The target is a putative endonuclease from Bacteroidota, possibly a single domain of it: MYFVYIIFSTSHHRYYIGQTQDFDDRIIRHNSGYEKSTFPYRPWVLKCLITKTSRSEAMLLEKKLKNLNKQRLEMFIEKYGGRDEA

The starting binder is a nanobody, numbered sequentially along its chain: EVQLVESGGGVVQPGGSLRLSCVASRITFRNRVVAWYRQTPGNQRDWLATIEFNDRTVYADSVKGRFTVSRDNAKNTVYLQMNSLRPEDTALYYCRDITRNYWGQGTLVTVSS

In silico complex, binder last:
Amino acid sequence: MYFVYIIFSTSHHRYYIGQTQDFDDRIIRHNSGYEKSTFPYRPWVLKCLITKTSRSEAMLLEKKLKNLNKQRLEMFIEKYGGRDEA
Amino acid sequence: EVQLVESGGGVVQPGGSLRLSCVASRITFRNRVVAWYRQTPGNQRDWLATIEFNDRTVYADSVKGRFTVSRDNAKNTVYLQMNSLRPEDTALYYCRDITRNYWGQGTLVTVSS
């Protein structure tokens, strides 16, 4: 089981897309400074989490999402992601 | 202080059905990715199914077609409907809020003739 995730930097208003077999461990690593590419933009919050049963499906979705512009990525998040609480 | 409580486990014969419930307190399941796992003694917890933000569901091959996950936001509850149960489905069943890594205490399912 594989997770494809989209996280958002609340301080710098940017997205990061990745994949993992253990999202809990991975989000802690992003926010604890163990990941060079995401360290400067902490804190990160989850916007979308998609489960895939194979690595190849997860890799394909990750690649697709990374090629989307910001507008299209936000359309994806609106359809598949979490919503703000009232 | 956050609690997830599973219920609905019990003893059932092969081919039978059970519905498990996972009720949350202090959080709402509406904006959570929730998964079901099971564990047999001496083994790691095995992932079974996930319900995503938009209620899209994904299943492990071992349970696809037999198990169904659903969510009732009004009751703050996630369900696991288990049909066509087999002896190998005997395990302790857990729900997990993947978004914040909260786990329930588990409910025991025994499939035995």

All structures and changes in binding described here come from computation, and none has been measured.

## Variant 1: positions 53 and 58

What happens when the starting design, our first reference, takes F to K at position 53 and V to S at position 58? The variant is predicted to bind worse and has no reliable placement on the target. In the reference's CDR2, F53 rests against the target's L46, C48, G81 and G82, and V58 against its T51. Both substitutions put polar groups where nonpolar ones fit, so either could be responsible.

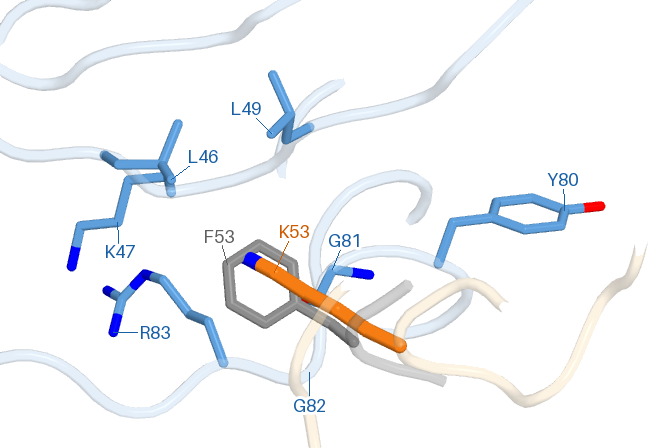
F to K at binder position 53 near the target's L46, G81 and G82, with the old side chain gray, the new one orange and target residues blue. Here and below, any dashes link polar atoms that lie close in one sampled model; the text follows the consensus of the predictions, so the two can differ.

## Variant 2: positions 54 and 101

How does the binder fare with N to W at position 54 and N to F at position 101? It comes out behind in the prediction, with an uncertain pose. The binder's N54 hydrogen-bonds to the target's K79 backbone and lies against Y80, while N101, in CDR3, hydrogen-bonds to the target's D24. Bulky aromatic rings may be poor stand-ins for these small amides.

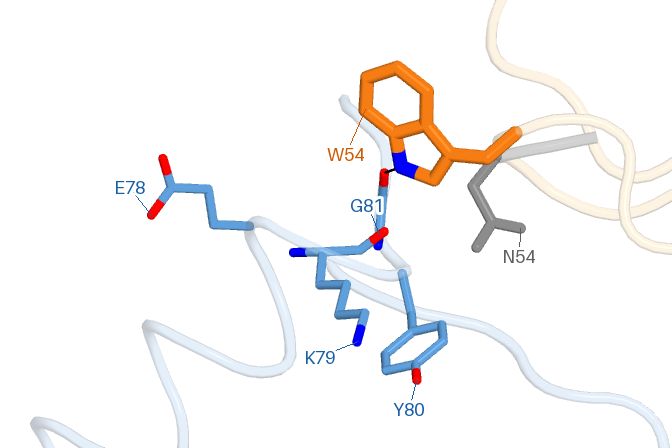
N to W at binder position 54, beside the target's K79 and Y80.

## Variant 3: positions 58 and 99

What follows from V to T at position 58 and T to I at position 99? This is a poorer predicted binder, and its placement is unclear. Threonine keeps valine's shape but brings a hydroxyl to the contact with the target's T51. The binder's T99, in CDR3, only grazes the target's L46. These contacts do not explain why such modest substitutions cost the pose.

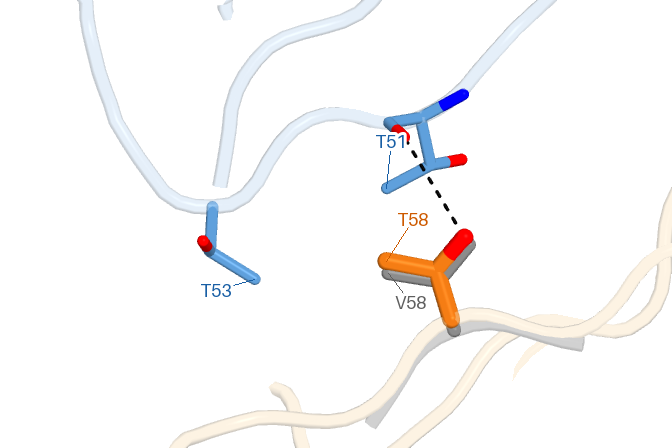
V to T at binder position 58, with the target's T51 and T53.

## Variant 4: positions 53 and 99

What about F to H at position 53 with T to S at position 99? Predicted binding is worse, and no dependable complex emerges. Histidine keeps a ring but is smaller and more polar, which may suit the target's L46 and C48 less well. Serine also removes a methyl group near L46.

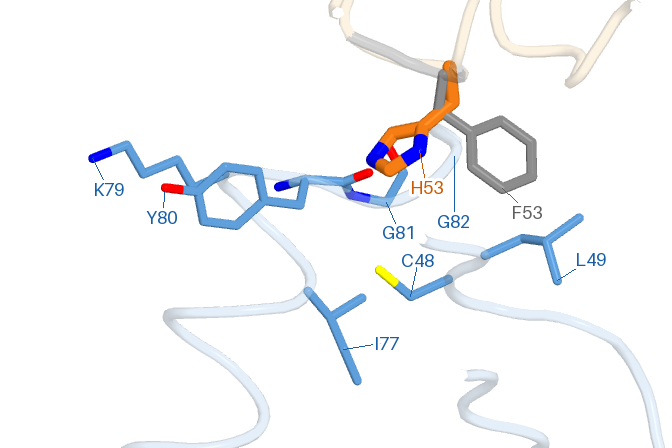
F to H at binder position 53, overlaid on the reference pose near the target's C48, G81 and G82.

## Variant 5: positions 99 and 101

How do T to W at position 99 and N to R at position 101 compare with the reference? The pair falls behind in the prediction, leaving the pose unresolved. Tryptophan adds much bulk where threonine just reached the target's L46. Arginine could in principle pair with the target's D24, as asparagine did, but its effect cannot be separated from the tryptophan's here.

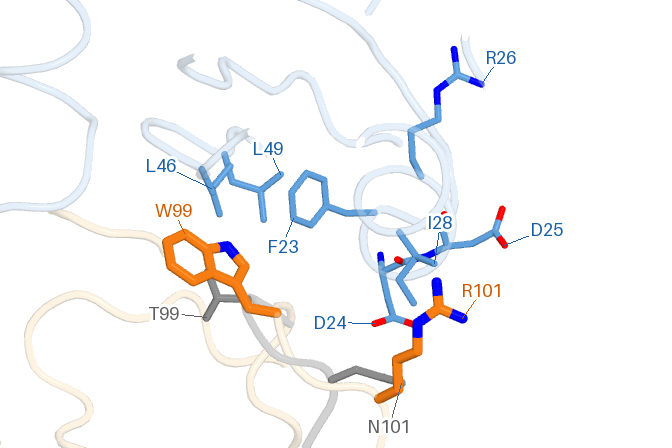
T to W at binder position 99 and N to R at position 101, overlaid on the reference pose near the target's F23, D24 and L46.

## Variant 6: positions 31 and 54

What do N to K at position 31 and N to P at position 54 do? They give a poorer predicted binder with no trustworthy pose. N31, in CDR1, lies along the target's R83 and hydrogen-bonds to its backbone, so lysine would bring like charges together. Proline cannot donate a hydrogen bond to the target's K79 backbone and may distort CDR2.

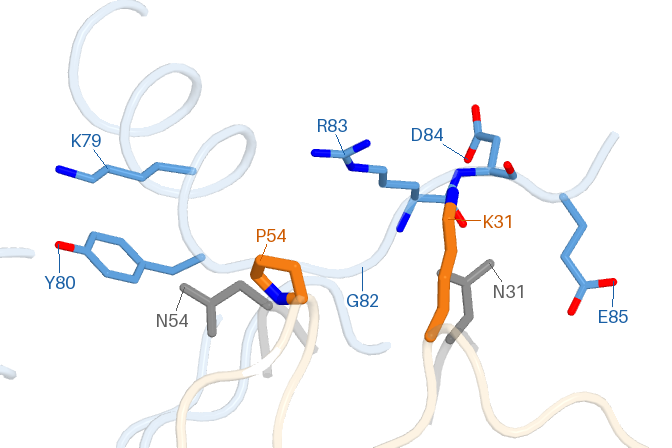
N to K at binder position 31 and N to P at position 54, overlaid on the reference pose near the target's K79, Y80 and R83.

## Variant 7: positions 53 and 101

Where do F to Y at position 53 and N to D at position 101 leave the binder? It is predicted to bind worse, and its position on the target is uncertain. Tyrosine's hydroxyl may not fit the site around the target's L46 and C48. Aspartate turns a hydrogen-bond partner of the target's D24 into a like charge.

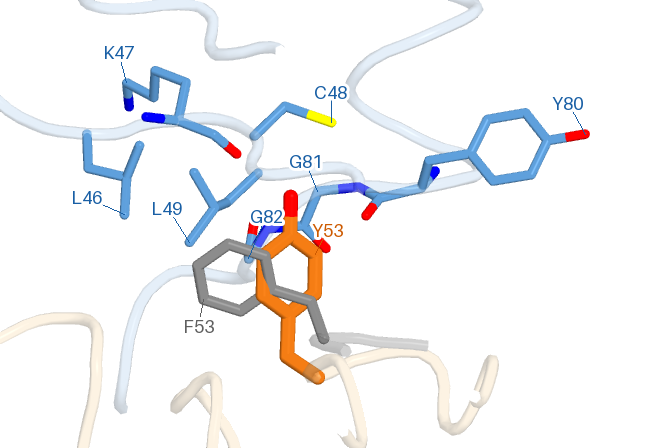
F to Y at binder position 53, overlaid on the reference pose near the target's L46, C48 and G81.

## Variant 8: positions 54 and 98

What is the effect of N to D at position 54 with I to L at position 98? The prediction puts this variant behind, without a settled pose. Aspartate lacks the amide hydrogens that probably bond to the target's K79 backbone. Leucine branches differently from I98, which may disturb CDR3's fit against the target's F3.

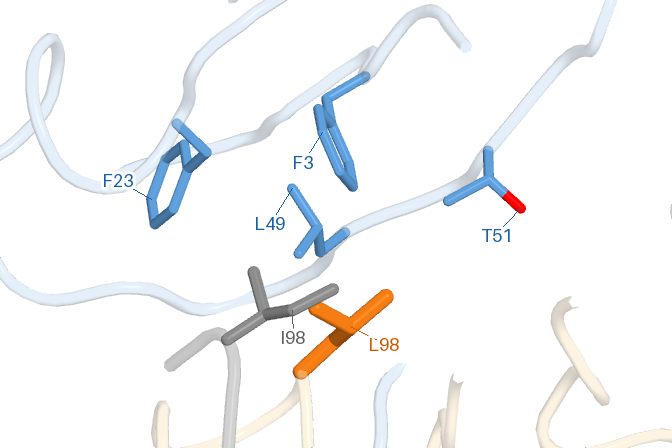
I to L at binder position 98, near the target's F3, F23 and L49.

## Variant 9: positions 31 and 101

What comes of N to G at both position 31 and position 101? The variant is predicted to bind better and becomes the reference. G31 gives up the contact with the target's R83, and G101 only brushes its D24. Elsewhere, the binder's R96 gains a salt bridge to the target's D22. The glycines may let the loops settle differently, though the contacts do not show which one helps.

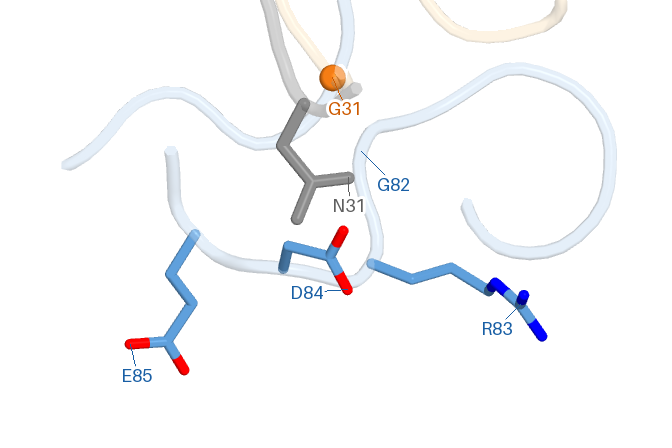
N to G at binder position 31, beside the target's G82, R83 and E85.

## Variant 10: positions 99 and 100

How does this reference respond to T to F at position 99 and R to I at position 100? It becomes a far poorer predicted binder, with no reliable pose. T99 lightly touches the target's F23 and L46, where a large ring may crowd the loop. R100 skims the target's D24 and A86, and isoleucine removes a positive charge near that aspartate.

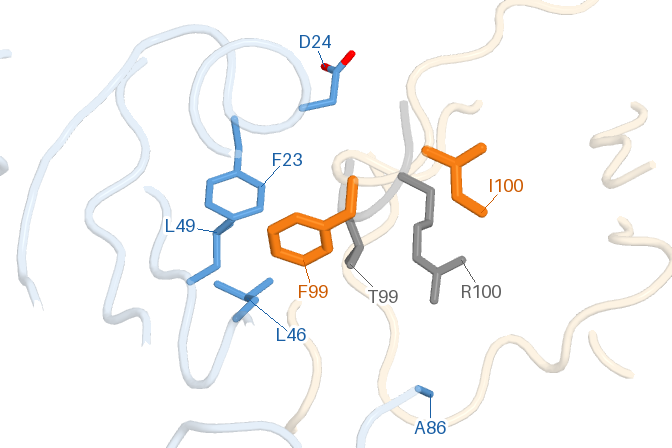
T to F at binder position 99 and R to I at position 100, overlaid on the reference pose near the target's F23, D24 and L46.

## Variant 11: positions 53 and 100

And F to V at position 53 with R to K at position 100? This variant comes out behind in the prediction and cannot be placed with confidence. Valine is probably too small to span the surface F53 covers, which now includes the target's L49. Lysine keeps the charge near the target's D24, so it looks the milder substitution, although it is not tested alone.

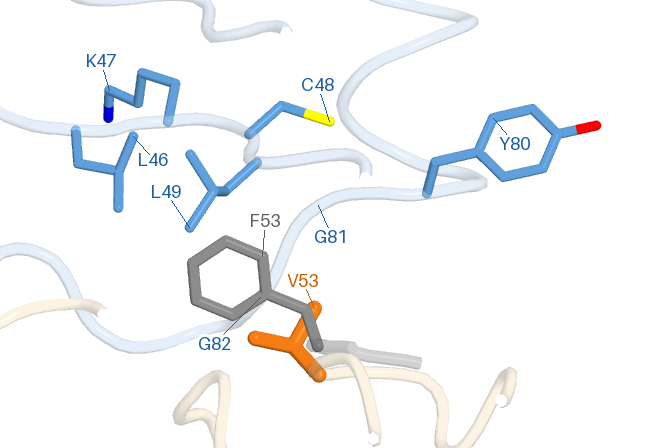
F to V at binder position 53, among the target's L46, C48, L49 and G81.

## Variant 12: positions 31 and 101

What results from G to N at position 31 and G to R at position 101? The result is a better predicted binder, and both substitutions carry forward into the new reference. N31 recovers its hold on the target's R83. R101 lies against the target's D24 and I28 and forms salt bridges with D24 and D25. The binder's I98 and T99 now rest on the target's F23, while the R96 bridge to D22 and the F53 contact with L49 disappear.

This design differs from the start only by R101, so arginine accounts for the gain over the start, probably by matching the acidic patch. That also casts suspicion on W99 in variant 5.

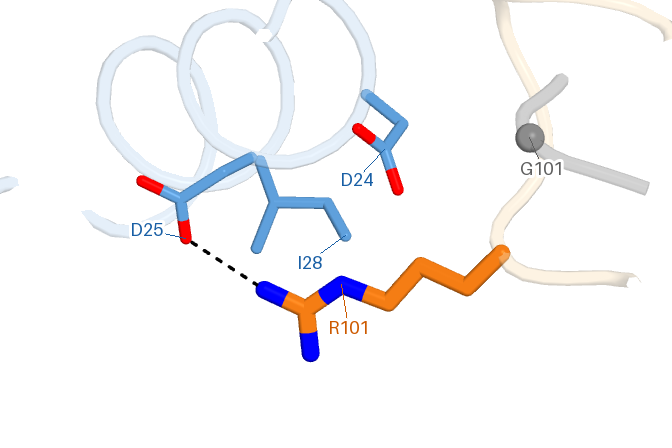
G to R at binder position 101, with the target's D24, D25 and I28.

## Variant 13: positions 56 and 58

What happens with R to M at position 56 and V to L at position 58? Predicted binding is far worse, and the pose becomes doubtful. Methionine removes a positive charge close to the target's K52, which seems reasonable on paper. The longer leucine may fit poorly against the target's T51, but either substitution could be at fault.

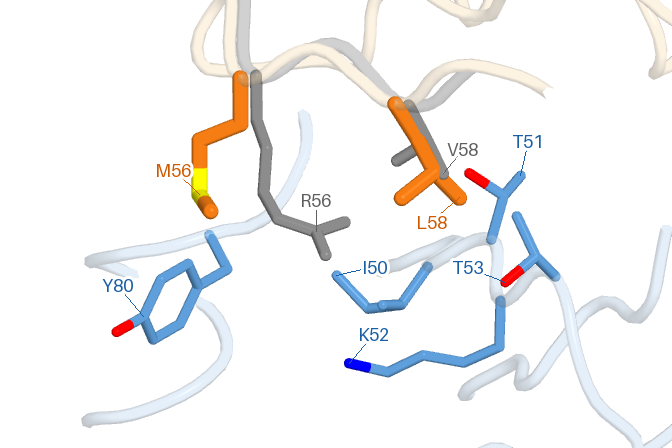
R to M at binder position 56 and V to L at position 58, near the target's T51 and K52.

## Variant 14: positions 28 and 56

How do T to S at position 28 and R to L at position 56 perform? Together they are predicted to bind worse. Binder position 28, in CDR1, has no lasting target contact either way. L56 removes the like charge near the target's K52 and gains a contact with its Y80, so the contacts do not explain the loss.

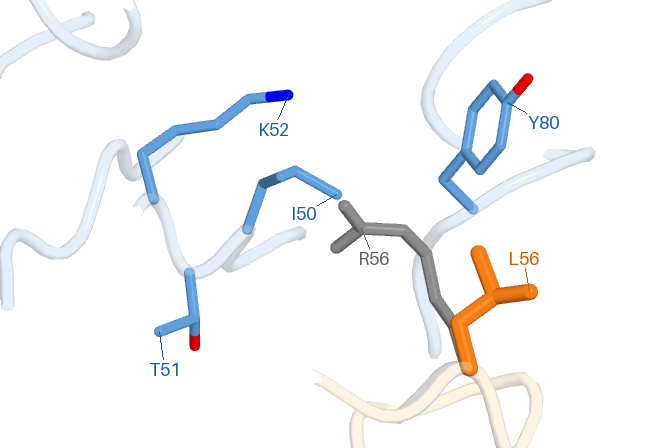
R to L at binder position 56, near the target's K52 and Y80.

## Variant 15: positions 53 and 98

What do F to L at position 53 and I to L at position 98 bring? The variant falls far behind in the prediction, with no credible pose. F53 covers the target's L46, C48, G81 and G82. I98 nestles against the target's F3, F23 and L49, and its backbone hydrogen-bonds to that of D24. Both substitutions stay hydrophobic, suggesting that shape matters at one or both sites.

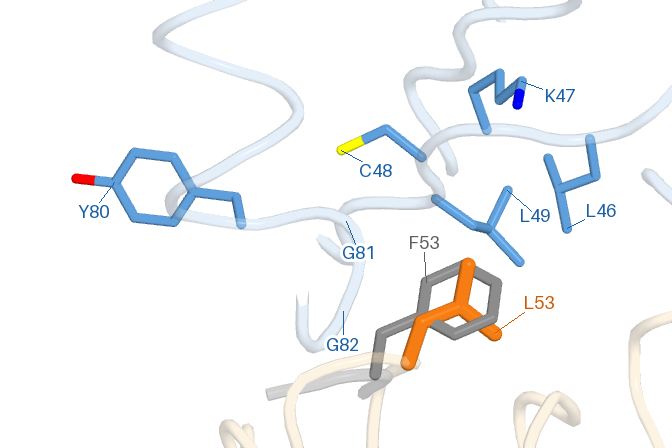
F to L at binder position 53, near the target's L46, C48 and G82.

## Variant 16: positions 54 and 99

Where do N to K at position 54 and T to I at position 99 lead? Predicted binding is about level, and the reference stays. K54 trades the hydrogen bond to the target's K79 backbone for bonds to the E78 and G81 backbones, and still lies against Y80. I99 keeps the contact with the target's F23 and adds L46. The two effects may be small or may cancel.

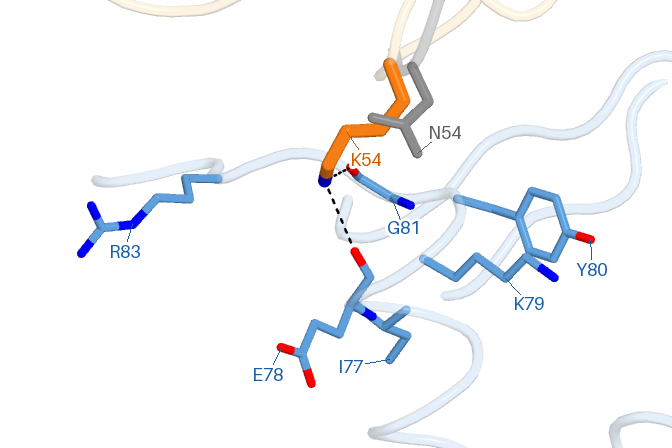
N to K at binder position 54, with the target's E78, Y80 and G81.

## Variant 17: positions 29 and 54

What comes of F to L at position 29 with N to K at position 54? This variant is predicted to bind far better and becomes the reference. K54 again reaches the target's E78 and G81 backbones, at a helix end where free carbonyls suit a positive charge. The binder's R101 loses its salt bridge to the target's D24. Position 29 makes no stable target contact before or after, so any effect is probably indirect, perhaps through the shape of CDR1. Since K54 brings no net gain alongside I99, the credit stays with the pair.

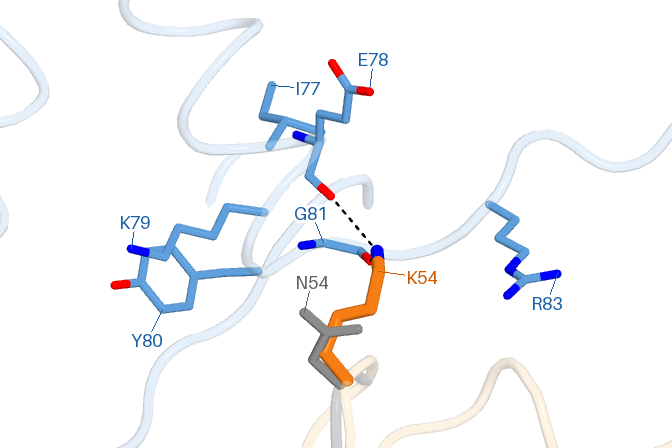
N to K at binder position 54, beside the target's E78, K79, Y80 and G81.

## Variant 18: positions 100 and 101

What is the effect of R to E at position 100 and R to D at position 101? The variant is a far poorer predicted binder. E100 loses arginine's light contact with the target's D24. D101 gives up the target's I28 and the salt bridge to D25, and puts a like charge against D24. The binder's I98 loses its backbone bond to D24, and T99 leaves the target's F23. The binder's R96 regains its bridge to D22, but that apparently cannot offset repulsion from the acidic patch.

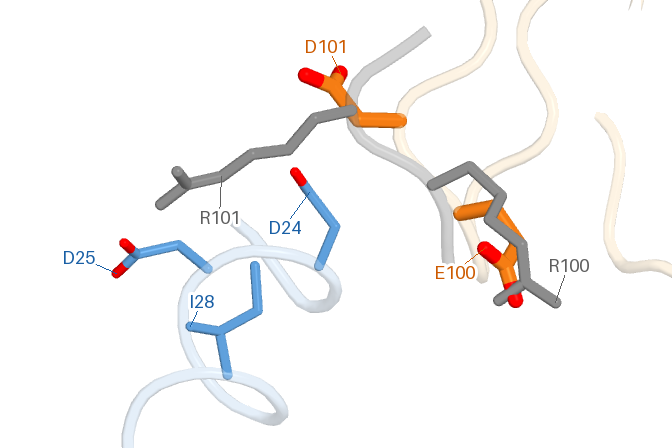
R to E at binder position 100 and R to D at position 101, near the target's D24, D25 and I28.

## Variant 19: positions 50 and 59

How does the binder fare with T to Y at position 50 and Y to S at position 59? It is predicted to bind far worse and has no dependable placement. In CDR2, the small T50 sits against the target's T51, where tyrosine may not have room. Y59 only grazes the target's T53, but its ring may help support the binder's own structure.

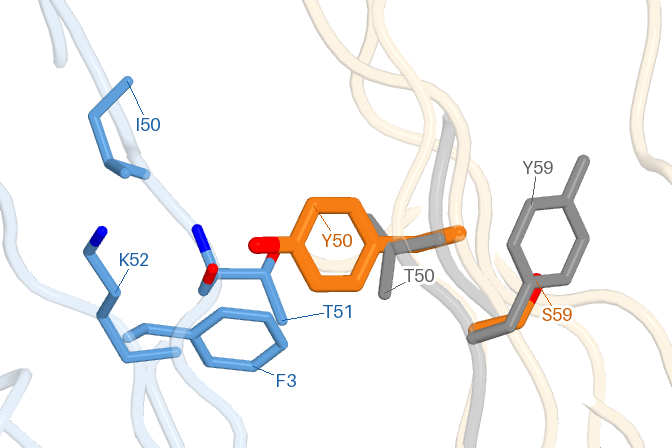
T to Y at binder position 50 and Y to S at position 59, overlaid on the reference pose near the target's I50, T51 and K52.

## The overall picture

The best design is variant 17, which has a confidently modelled interface and is predicted to bind far better than the start. It carries F to L at position 29, N to K at position 54 and N to R at position 101: EVQLVESGGGVVQPGGSLRLSCVASRITLRNRVVAWYRQTPGNQRDWLATIEFKDRTVYADSVKGRFTVSRDNAKNTVYLQMNSLRPEDTALYYCRDITRRYWGQGTLVTVSS

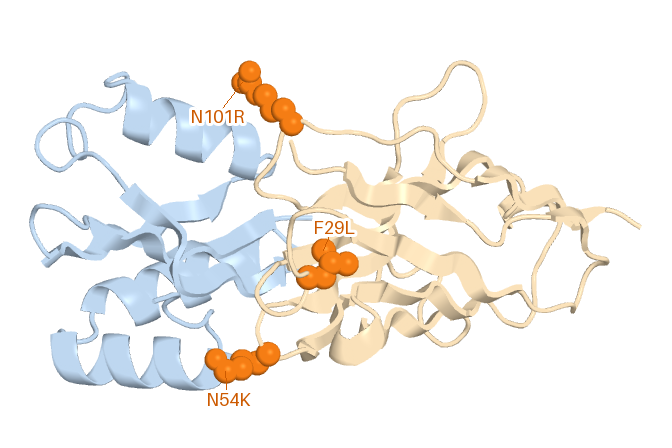
The final complex, with the target pale blue, the binder pale orange and the side chains that differ from the start as orange spheres.

At the target's acidic D24 and D25, the predictions favor positive charge. In the final model, the binder's R101 pairs with D25 and lies against I28, while R96 pairs with D24. At the other side of the site, they favor hydrogen-bond donors for the target's backbone: K54 for E78 and G81, and N31 for R83, with a further bond to E85. K54 is best supported in combination with L29.

Between these sites, the predictions favor keeping the binder's close-fitting side chains. F53 covers the target's L46, C48, G81 and G82, I98 meets its F3, F23 and L49, and the compact T50 and V58 rest on its T51. The binder's V33, W47 and E52 also contact the target's stretch from L49 to T53, but are never varied.

The predictions disfavor acidic residues at binder position 101, aromatic bulk at 50 or 99, and replacement of F53, V58 or I98, even by close relatives. Removing R56 brings no predicted gain, despite the like charge of the target's K52. Because the substitutions come in pairs, these cautions are inferences from the combinations tried.